Side-chain replacements in an antibody Fv modelled against a DUF3194 domain-containing protein

The site on this DUF3194 domain-containing protein from the TACK group posed a mixed chemical problem. A binder had to satisfy the backbone hydrogen-bonding groups of a strand, cover hydrophobic side chains on that strand and the neighbouring helices, and accommodate many acidic residues nearby. All structures and binding outcomes described here were computed, and none rests on a measurement.

Target sequence: METVEDIGLPELTSEQIEELCSVAEEAARKHVLSKVSPKRIESLNISVETEGTKPVTITVDVEVSLSPIMKNFNVEKLADEAVKEAFSSVEKYLRELKCQSEK

Starting Fv: VH: QVQLVESGGGVVQPGRSLRLSCAASGFNFRRYDMHWVRQAPGKGLEWVAVMSGYEGKKDYVDSVKGRFTISRDNSKNTLYLQMNRLRAEDTAVYYCARQPLYQFDIDSFFPAKFMDVWGQGTTVTVSS VL: DIQMTQSPSSLSASVGDRVTITCRASQGIGYYLGWYQQKPGKAPKRLIYAAGSLASGVPSRFSGSGSGTEFTLTISSVQPEDFVTYYCLQQYSSPYTFGGGTKVEIK

A model of the two together, with the target as the first chain:
Amino acid sequence: METVEDIGLPELTSEQIEELCSVAEEAARKHVLSKVSPKRIESLNISVETEGTKPVTITVDVEVSLSPIMKNFNVEKLADEAVKEAFSSVEKYLRELKCQSEK
Amino acid sequence: QVQLVESGGGVVQPGRSLRLSCAASGFNFRRYDMHWVRQAPGKGLEWVAVMSGYEGKKDYVDSVKGRFTISRDNSKNTLYLQMNRLRAEDTAVYYCARQPLYQFDIDSFFPAKFMDVWGQGTTVTVSS
Amino acid sequence: DIQMTQSPSSLSASVGDRVTITCRASQGIGYYLGWYQQKPGKAPKRLIYAAGSLASGVPSRFSGSGSGTEFTLTISSVQPEDFVTYYCLQQYSSPYTFGGGTKVEIK
Repeated sequence: METVEDIGLPELTSEQIEELCSVAEEAARKHVLSKVSPKRIESLNISVETEGTKPVTITVDVEVSLSPIMKNFNVEKLADEAVKEAFSSVEKYLRELKCQSEK
Repeated sequence: QVQLVESGGGVVQPGRSLRLSCAASGFNFRRYDMHWVRQAPGKGLEWVAVMSGYEGKKDYVDSVKGRFTISRDNSKNTLYLQMNRLRAEDTAVYYCARQPLYQFDIDSFFPAKFMDVWGQGTTVTVSS
Repeated sequence: DIQMTQSPSSLSASVGDRVTITCRASQGIGYYLGWYQQKPGKAPKRLIYAAGSLASGVPSRFSGSGSGTEFTLTISSVQPEDFVTYYCLQQYSSPYTFGGGTKVEIK
């Protein structure tokens, strides 16, 4: 992930960008729910935005609020991890898309 | 919309202190790492300090370690630089700059964690 | 600490010329290099991030390349507004460091 590499895909369609955003959101949500019970979550807001056409940037913002009994839980670390999972899933999706376009 | 406004510069004698502020608006401040960068008159840019958005991590250029303290108040969307024991070589325009914490370039598979928006700067002059 | 050696420190060009500016890092920094433009009396503006990714709103005549220790900024056809100063910045490891700058002057 720390290595810059042109994946060689053509410009993404608006439908592909929407799917990419859904992949990011789903991955972030799954990560949060893997670490905390839904019963303990007061709010979970996941914002996924894209900008540009070449290059396209994607911004993922995760905001988590937990019930007061979770007061010692590191919410900011959880949010950071969820964002990293979202980016990993985005990379996987794009690599799969490249494989499909090459066949 | 996205805006950074520095304040607190002025003219002071060597050995004195100043506190700079950078007011942020138009974005989710706590999701950005924040930097101070300075430029002495007629000189190039020099990075001074960084403060992480949520982990509390700080780092400084060696020439200011022990004298300068970067801090932030996320409830006020404000970044600070406390500058103690000022020296003549600290004379510069001081800029604050934000760095996306959660932005990714999908064409290169690379985090877009680079300073993107800068304030207009505030001038600090240290002279006797 | 990582030192960034930027060259040349100044150059002269005519409108329409191709301009190349280089930065060399004292150790490998991967793709953690940005290029910034600064007009006199103004704050710097980001042109390139991740060595070669063009920032939003930046004209396509600007391009960046390189990785590891050697990086270039190219302006394919210099325009009147491009006769300003350029800096590279490594953000691989703190303390982050700028190159010394390159002033592009009209011939």

Residues were numbered sequentially along each chain, not by an antibody convention. In the starting model, heavy-chain CDR-H3 ran along target residues V56 to V60, while heavy-chain R30 and R31 formed salt bridges with the target's E76 and D61. Each variant made one replacement in the best design so far, initially the starting Fv, and was compared with it.

(1) The first variant changed S to H at light-chain position 56, in CDR-L2, where the serine hydrogen-bonded to target E51. The prediction came out about level, and the replacement was not kept. Histidine lay against target E51 and hydrogen-bonded to its backbone and to target T57. These extra contacts may only have compensated for the serine's original bond.

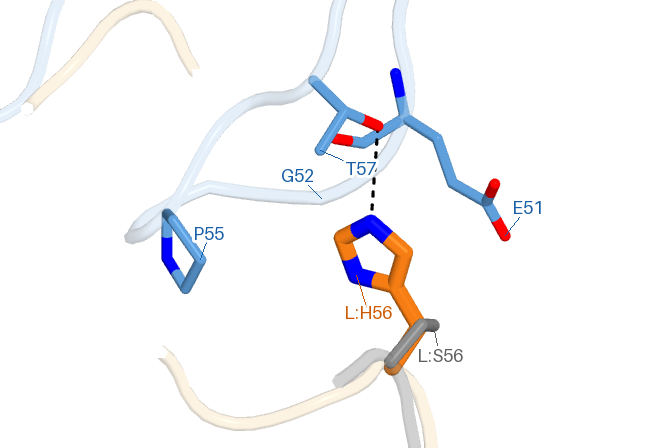
S to H at light-chain position 56, with the old side chain in gray, the new one in orange and target E51, G52, P55 and T57 in blue. Throughout, dashed lines are the polar contacts of just the one model drawn; the discussion ignores those that don't recur across predictions.

(2) Also in CDR-L2, A to I at light-chain position 50 replaced an alanine that made no lasting contact with the target. Predicted stability was essentially unchanged, so alanine stayed. Isoleucine did not engage the target either, which suggested that the added hydrophobic bulk found nothing to cover.

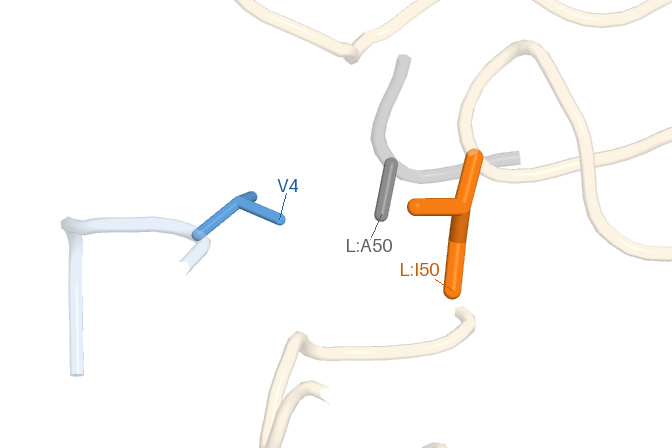
A to I at light-chain position 50, with target V4.

(3) Y to E at heavy-chain position 102 altered a CDR-H3 residue that paired its backbone with target V60 and rested against V83. The variant came out behind in the prediction and was dropped. It could not be placed reliably on the target. Glutamate probably covered V83 poorly and brought a negative charge close to target D80.

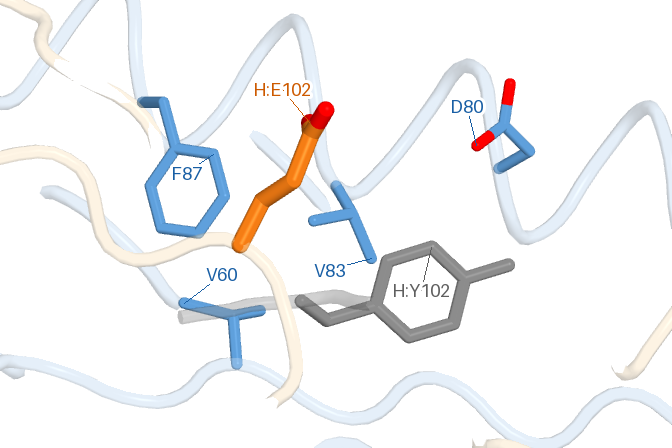
Y to E at heavy-chain position 102, laid onto the earlier design's pose, with target V60, D80, V83 and F87.

(4) The serine changed by S to M at light-chain position 53, in CDR-L2, only grazed target P55. This replacement was predicted to destabilize the complex and was set aside. No dependable binding geometry emerged, and the serine's faint contact did not explain the loss.

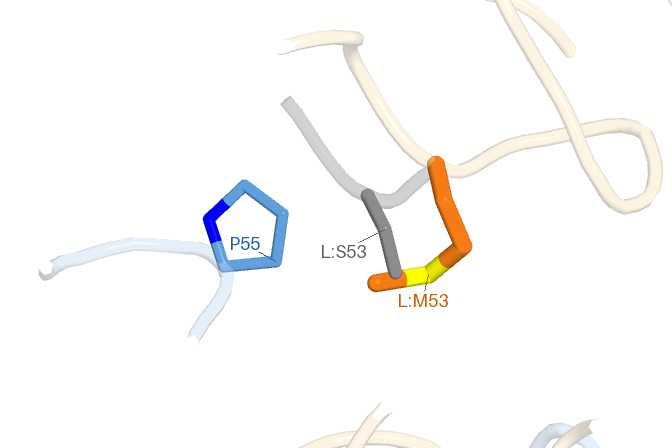
S to M at light-chain position 53, with target P55.

(5) In CDR-H2, G to S at heavy-chain position 53 added a small polar side chain where glycine had no persistent target contact. The variant came out neither ahead nor behind in the prediction, and glycine was retained. Its placement on the target was uncertain, however, so this was weak evidence that the position tolerated serine.

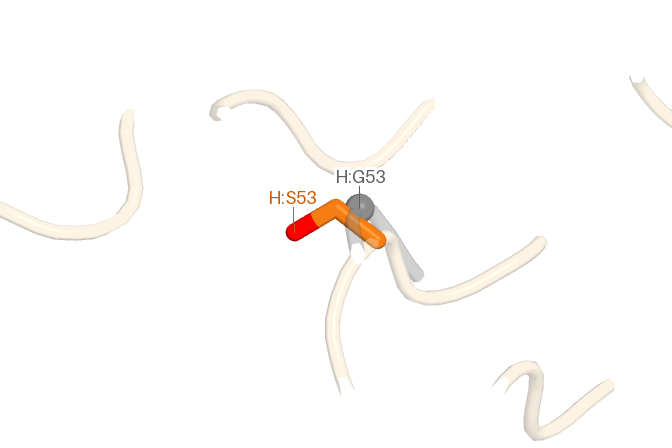
G to S at heavy-chain position 53, with no target residue near enough to draw.

(6) D to L at heavy-chain position 107 removed a CDR-H3 aspartate that formed a salt bridge with target K54, lay against P55 and hydrogen-bonded to the backbone of V56. The prediction put the variant behind, and aspartate stayed. The modelled arrangement was unreliable. Leucine is similar in shape but can neither pair with a charge nor hydrogen-bond through its side chain, so lost polar interactions were a plausible cause.

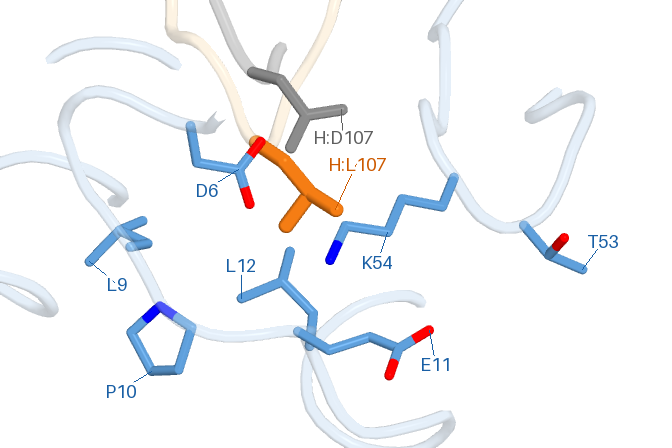
D to L at heavy-chain position 107, with target residues including D6, L9, L12 and K54.

(7) Q to T at heavy-chain position 103 shortened a CDR-H3 side chain that leaned on target T57 and hydrogen-bonded to T59. The replacement was predicted to stabilize the complex, and this variant became the best design so far. Threonine kept both contacts, although heavy-chain D107 now sat near the like-charged target D6. The contacts thus did not explain the gain. Threonine, being β-branched and less flexible, may have favored the extended backbone needed for strand pairing.

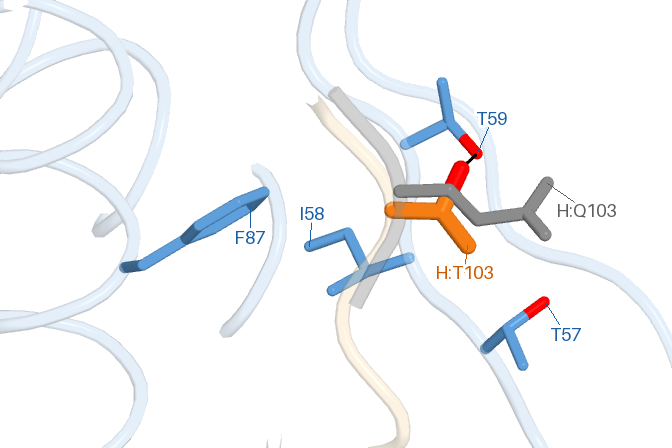
Q to T at heavy-chain position 103, with target T57, I58, T59 and F87.

(8) G to L at light-chain position 52 put a branched side chain on a CDR-L2 residue that had no regular contact with the target. The variant fell far behind in the prediction and was discarded. It gave no trustworthy model of the complex. Lost contacts could not account for this, but leucine may have crowded its neighbours or strained a loop conformation accessible to glycine.

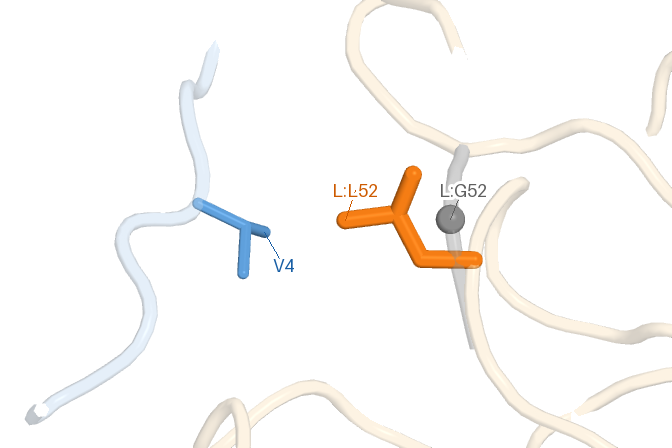
G to L at light-chain position 52, with target V4.

(9) Next came S to H at heavy-chain position 108, in CDR-H3. The serine's backbone had bonded to target E5 in the starting model, but it held no consistent contact in the best design so far. Histidine was predicted to destabilize the complex and was not adopted. Its position remained unresolved; possibly this part of the loop had little room for a larger side chain.

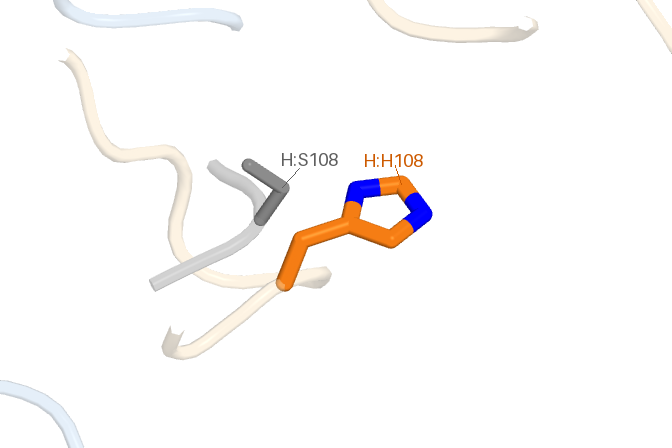
S to H at heavy-chain position 108, with no target residue within drawing range.

(10) F to L at heavy-chain position 104 replaced a CDR-H3 phenylalanine that paired its backbone with target I58 and nestled against I58 and F87. The variant came out ahead in the prediction and was carried forward together with heavy-chain T103. Leucine preserved all these interactions. Elsewhere, heavy-chain D107 gained close contact with target K54, and light-chain S56 lay against target E51 and recovered its hydrogen bond to it. A smaller aliphatic group may have fitted more easily between strand and helix, letting the Fv settle.

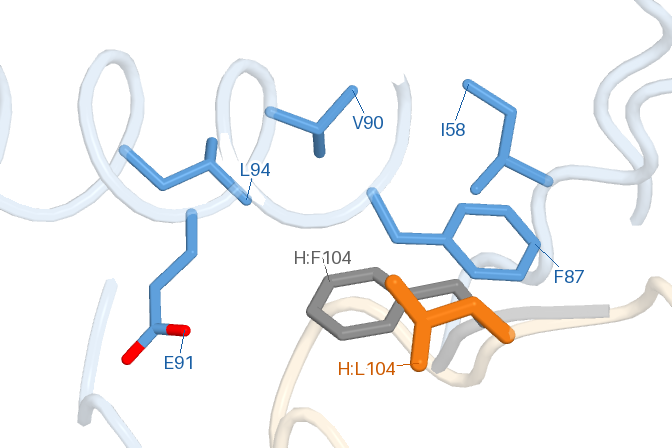
F to L at heavy-chain position 104, with target I58, F87, V90, E91 and L94.

(11) L to K at heavy-chain position 104 then placed a charged side chain where leucine contacted target I58 and F87. This was predicted to destabilize the complex severely, and leucine was kept. The variant could not be positioned with confidence. The likely cost was burying an ammonium group among nonpolar residues, which outweighed any attraction to this acidic target.

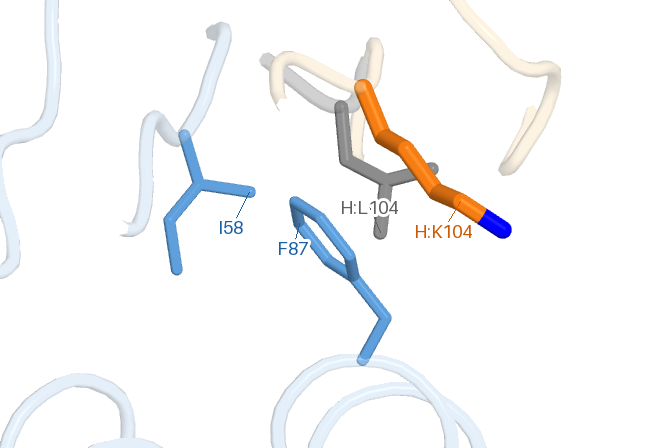
L to K at heavy-chain position 104, with target I58 and F87.

(12) L to M at heavy-chain position 104 exchanged the same leucine, with its contacts to target I58 and F87, for an unbranched hydrophobic residue. The two were about even in the prediction, so leucine remained. Methionine kept the backbone pairing and both contacts and also reached target V90, while heavy-chain F109 regained contact with target R95. The patch appeared to accept either side chain, with methionine's greater flexibility perhaps offsetting its longer reach.

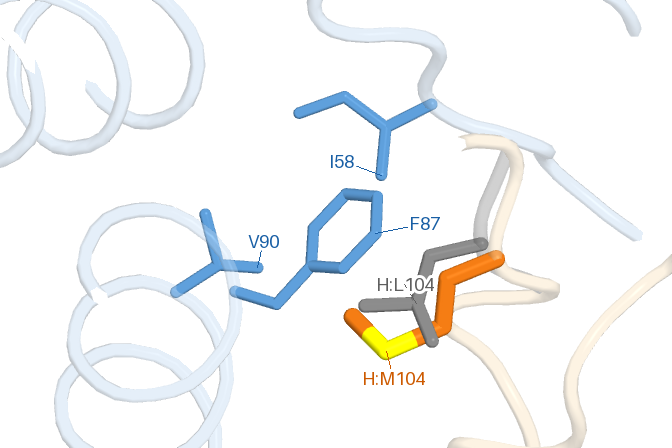
L to M at heavy-chain position 104, with target I58, F87 and V90.

(13) Y to E at heavy-chain position 102 was tried again, now with heavy-chain T103 and L104 present. Here the tyrosine paired its backbone with target V60, covered D80 and V83, and hydrogen-bonded to D80. The variant came out far behind in the prediction and was dropped. Again no reliable placement was found. Trading a hydrogen bond to target D80 for charge repulsion may explain why the penalty was larger this time.

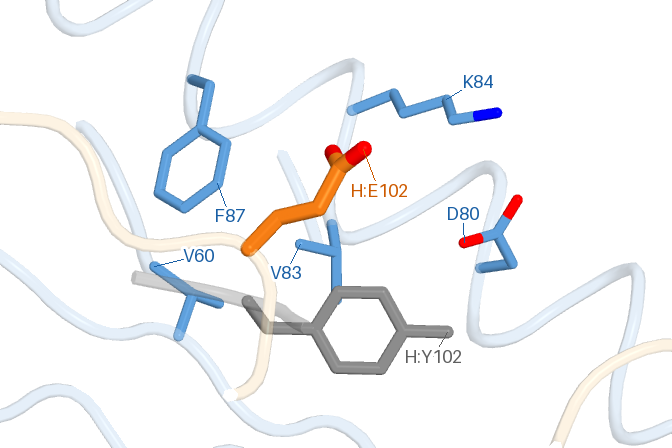
Y to E at heavy-chain position 102, with target V60, D80, V83, K84 and F87.

(14) I to S at heavy-chain position 106 altered a CDR-H3 residue that paired its backbone with target V56 and fitted among V56, I58 and L94. A large destabilization was predicted, and isoleucine was retained. The bound geometry was left in doubt. Serine could in principle keep the backbone bond, but it was probably too small and polar to fill this hydrophobic hollow.

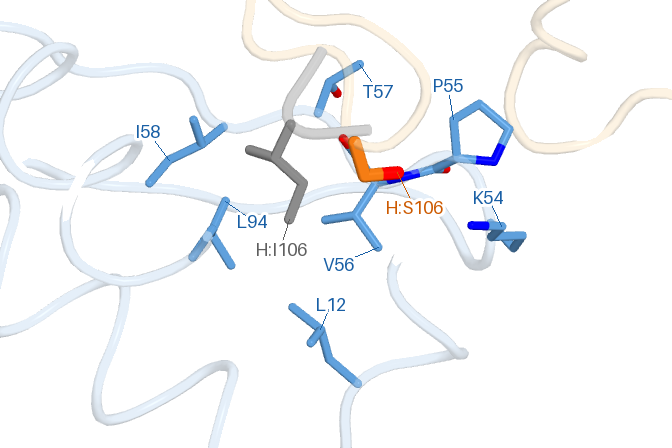
I to S at heavy-chain position 106, laid onto the earlier design's pose, with target residues including V56, I58 and L94.

(15) With S to E at heavy-chain position 108, glutamate took the place of a serine that only brushed target T3, V4, E5 and D6. The prediction placed this variant far behind, and serine stayed. No convincing arrangement resulted. Like histidine, glutamate may have been too large, and its charge probably added repulsion from target E5 and D6.

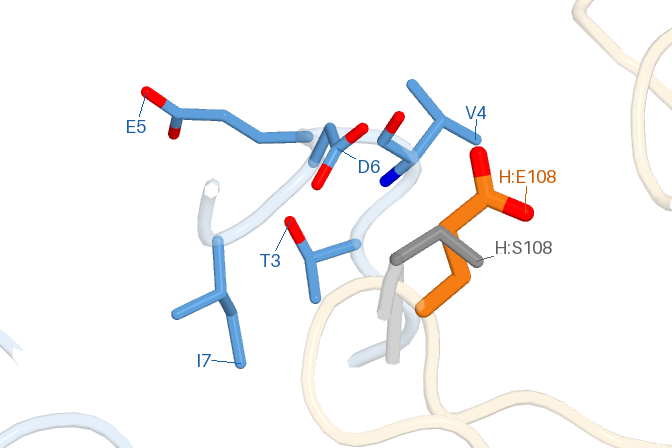
S to E at heavy-chain position 108, laid onto the earlier design's pose, with target T3, V4, E5, D6 and I7.

(16) D to M at heavy-chain position 105 replaced a CDR-H3 aspartate that made only glancing contact with target P55, V56 and T57. The replacement was predicted to stabilize the complex greatly and was kept. Methionine settled against target P55, heavy-chain F109 gained contact with target R95, and light-chain Y31 reached target T3. Heavy-chain D107 lost its salt bridge and close contact with target K54, so that pairing was evidently dispensable here. The gain probably came from exchanging an unpaired charge near an acidic target for a nonpolar contact with proline.

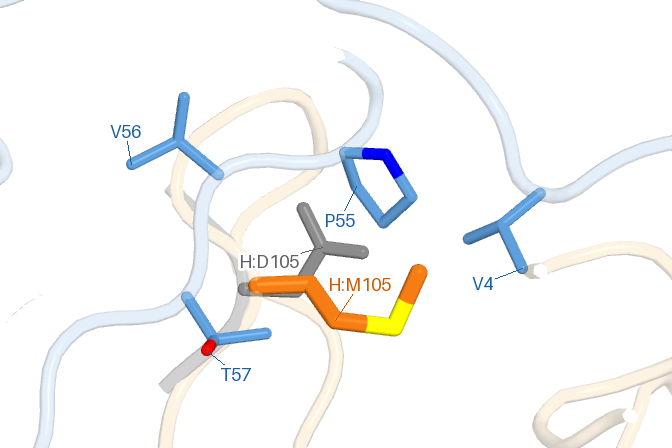
D to M at heavy-chain position 105, with target V4, P55, V56 and T57.

The best design overall combined three adjacent heavy-chain replacements: Q to T at position 103, F to L at position 104 and D to M at position 105. It came out far ahead of the starting Fv in the prediction, with a confidently modelled interface.

Final Fv: VH: QVQLVESGGGVVQPGRSLRLSCAASGFNFRRYDMHWVRQAPGKGLEWVAVMSGYEGKKDYVDSVKGRFTISRDNSKNTLYLQMNRLRAEDTAVYYCARQPLYTLMIDSFFPAKFMDVWGQGTTVTVSS VL: DIQMTQSPSSLSASVGDRVTITCRASQGIGYYLGWYQQKPGKAPKRLIYAAGSLASGVPSRFSGSGSGTEFTLTISSVQPEDFVTYYCLQQYSSPYTFGGGTKVEIK

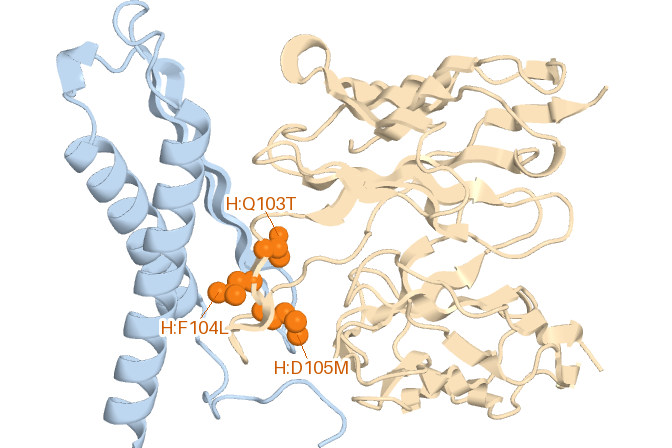
The whole final complex, with the target in pale blue, the Fv in pale orange and the side chains that differ from the start as orange spheres.

For this target, the predictions favored a CDR-H3 that paired with the strand, using the backbones of heavy-chain positions 102, 104 and 106 against target V60, I58 and V56. Among the heavy-chain side chains tried, they favored tyrosine at 102 beside target D80 and V83, threonine at 103 over T57 and T59, leucine or methionine at 104 against I58 and F87, methionine at 105 on P55, and isoleucine at 106 among L20, V56, I58 and L94. Aspartate was preferred to leucine at 107, where the residue kept a hydrogen bond to the target's V56 backbone, and small serine was preferred at 108. Heavy-chain R30 and R31 supplied salt bridges, and F109 and F110 added aromatic contacts, although none of these was varied.

The predictions argued against glutamate near the target's acidic residues, charged or small polar groups in the hydrophobic patch, and added bulk at heavy-chain position 108 or light-chain positions 52 and 53. Extra contacts alone did not ensure a predicted gain; what the models favored was a strand-pairing loop with well-fitted, mostly uncharged side chains.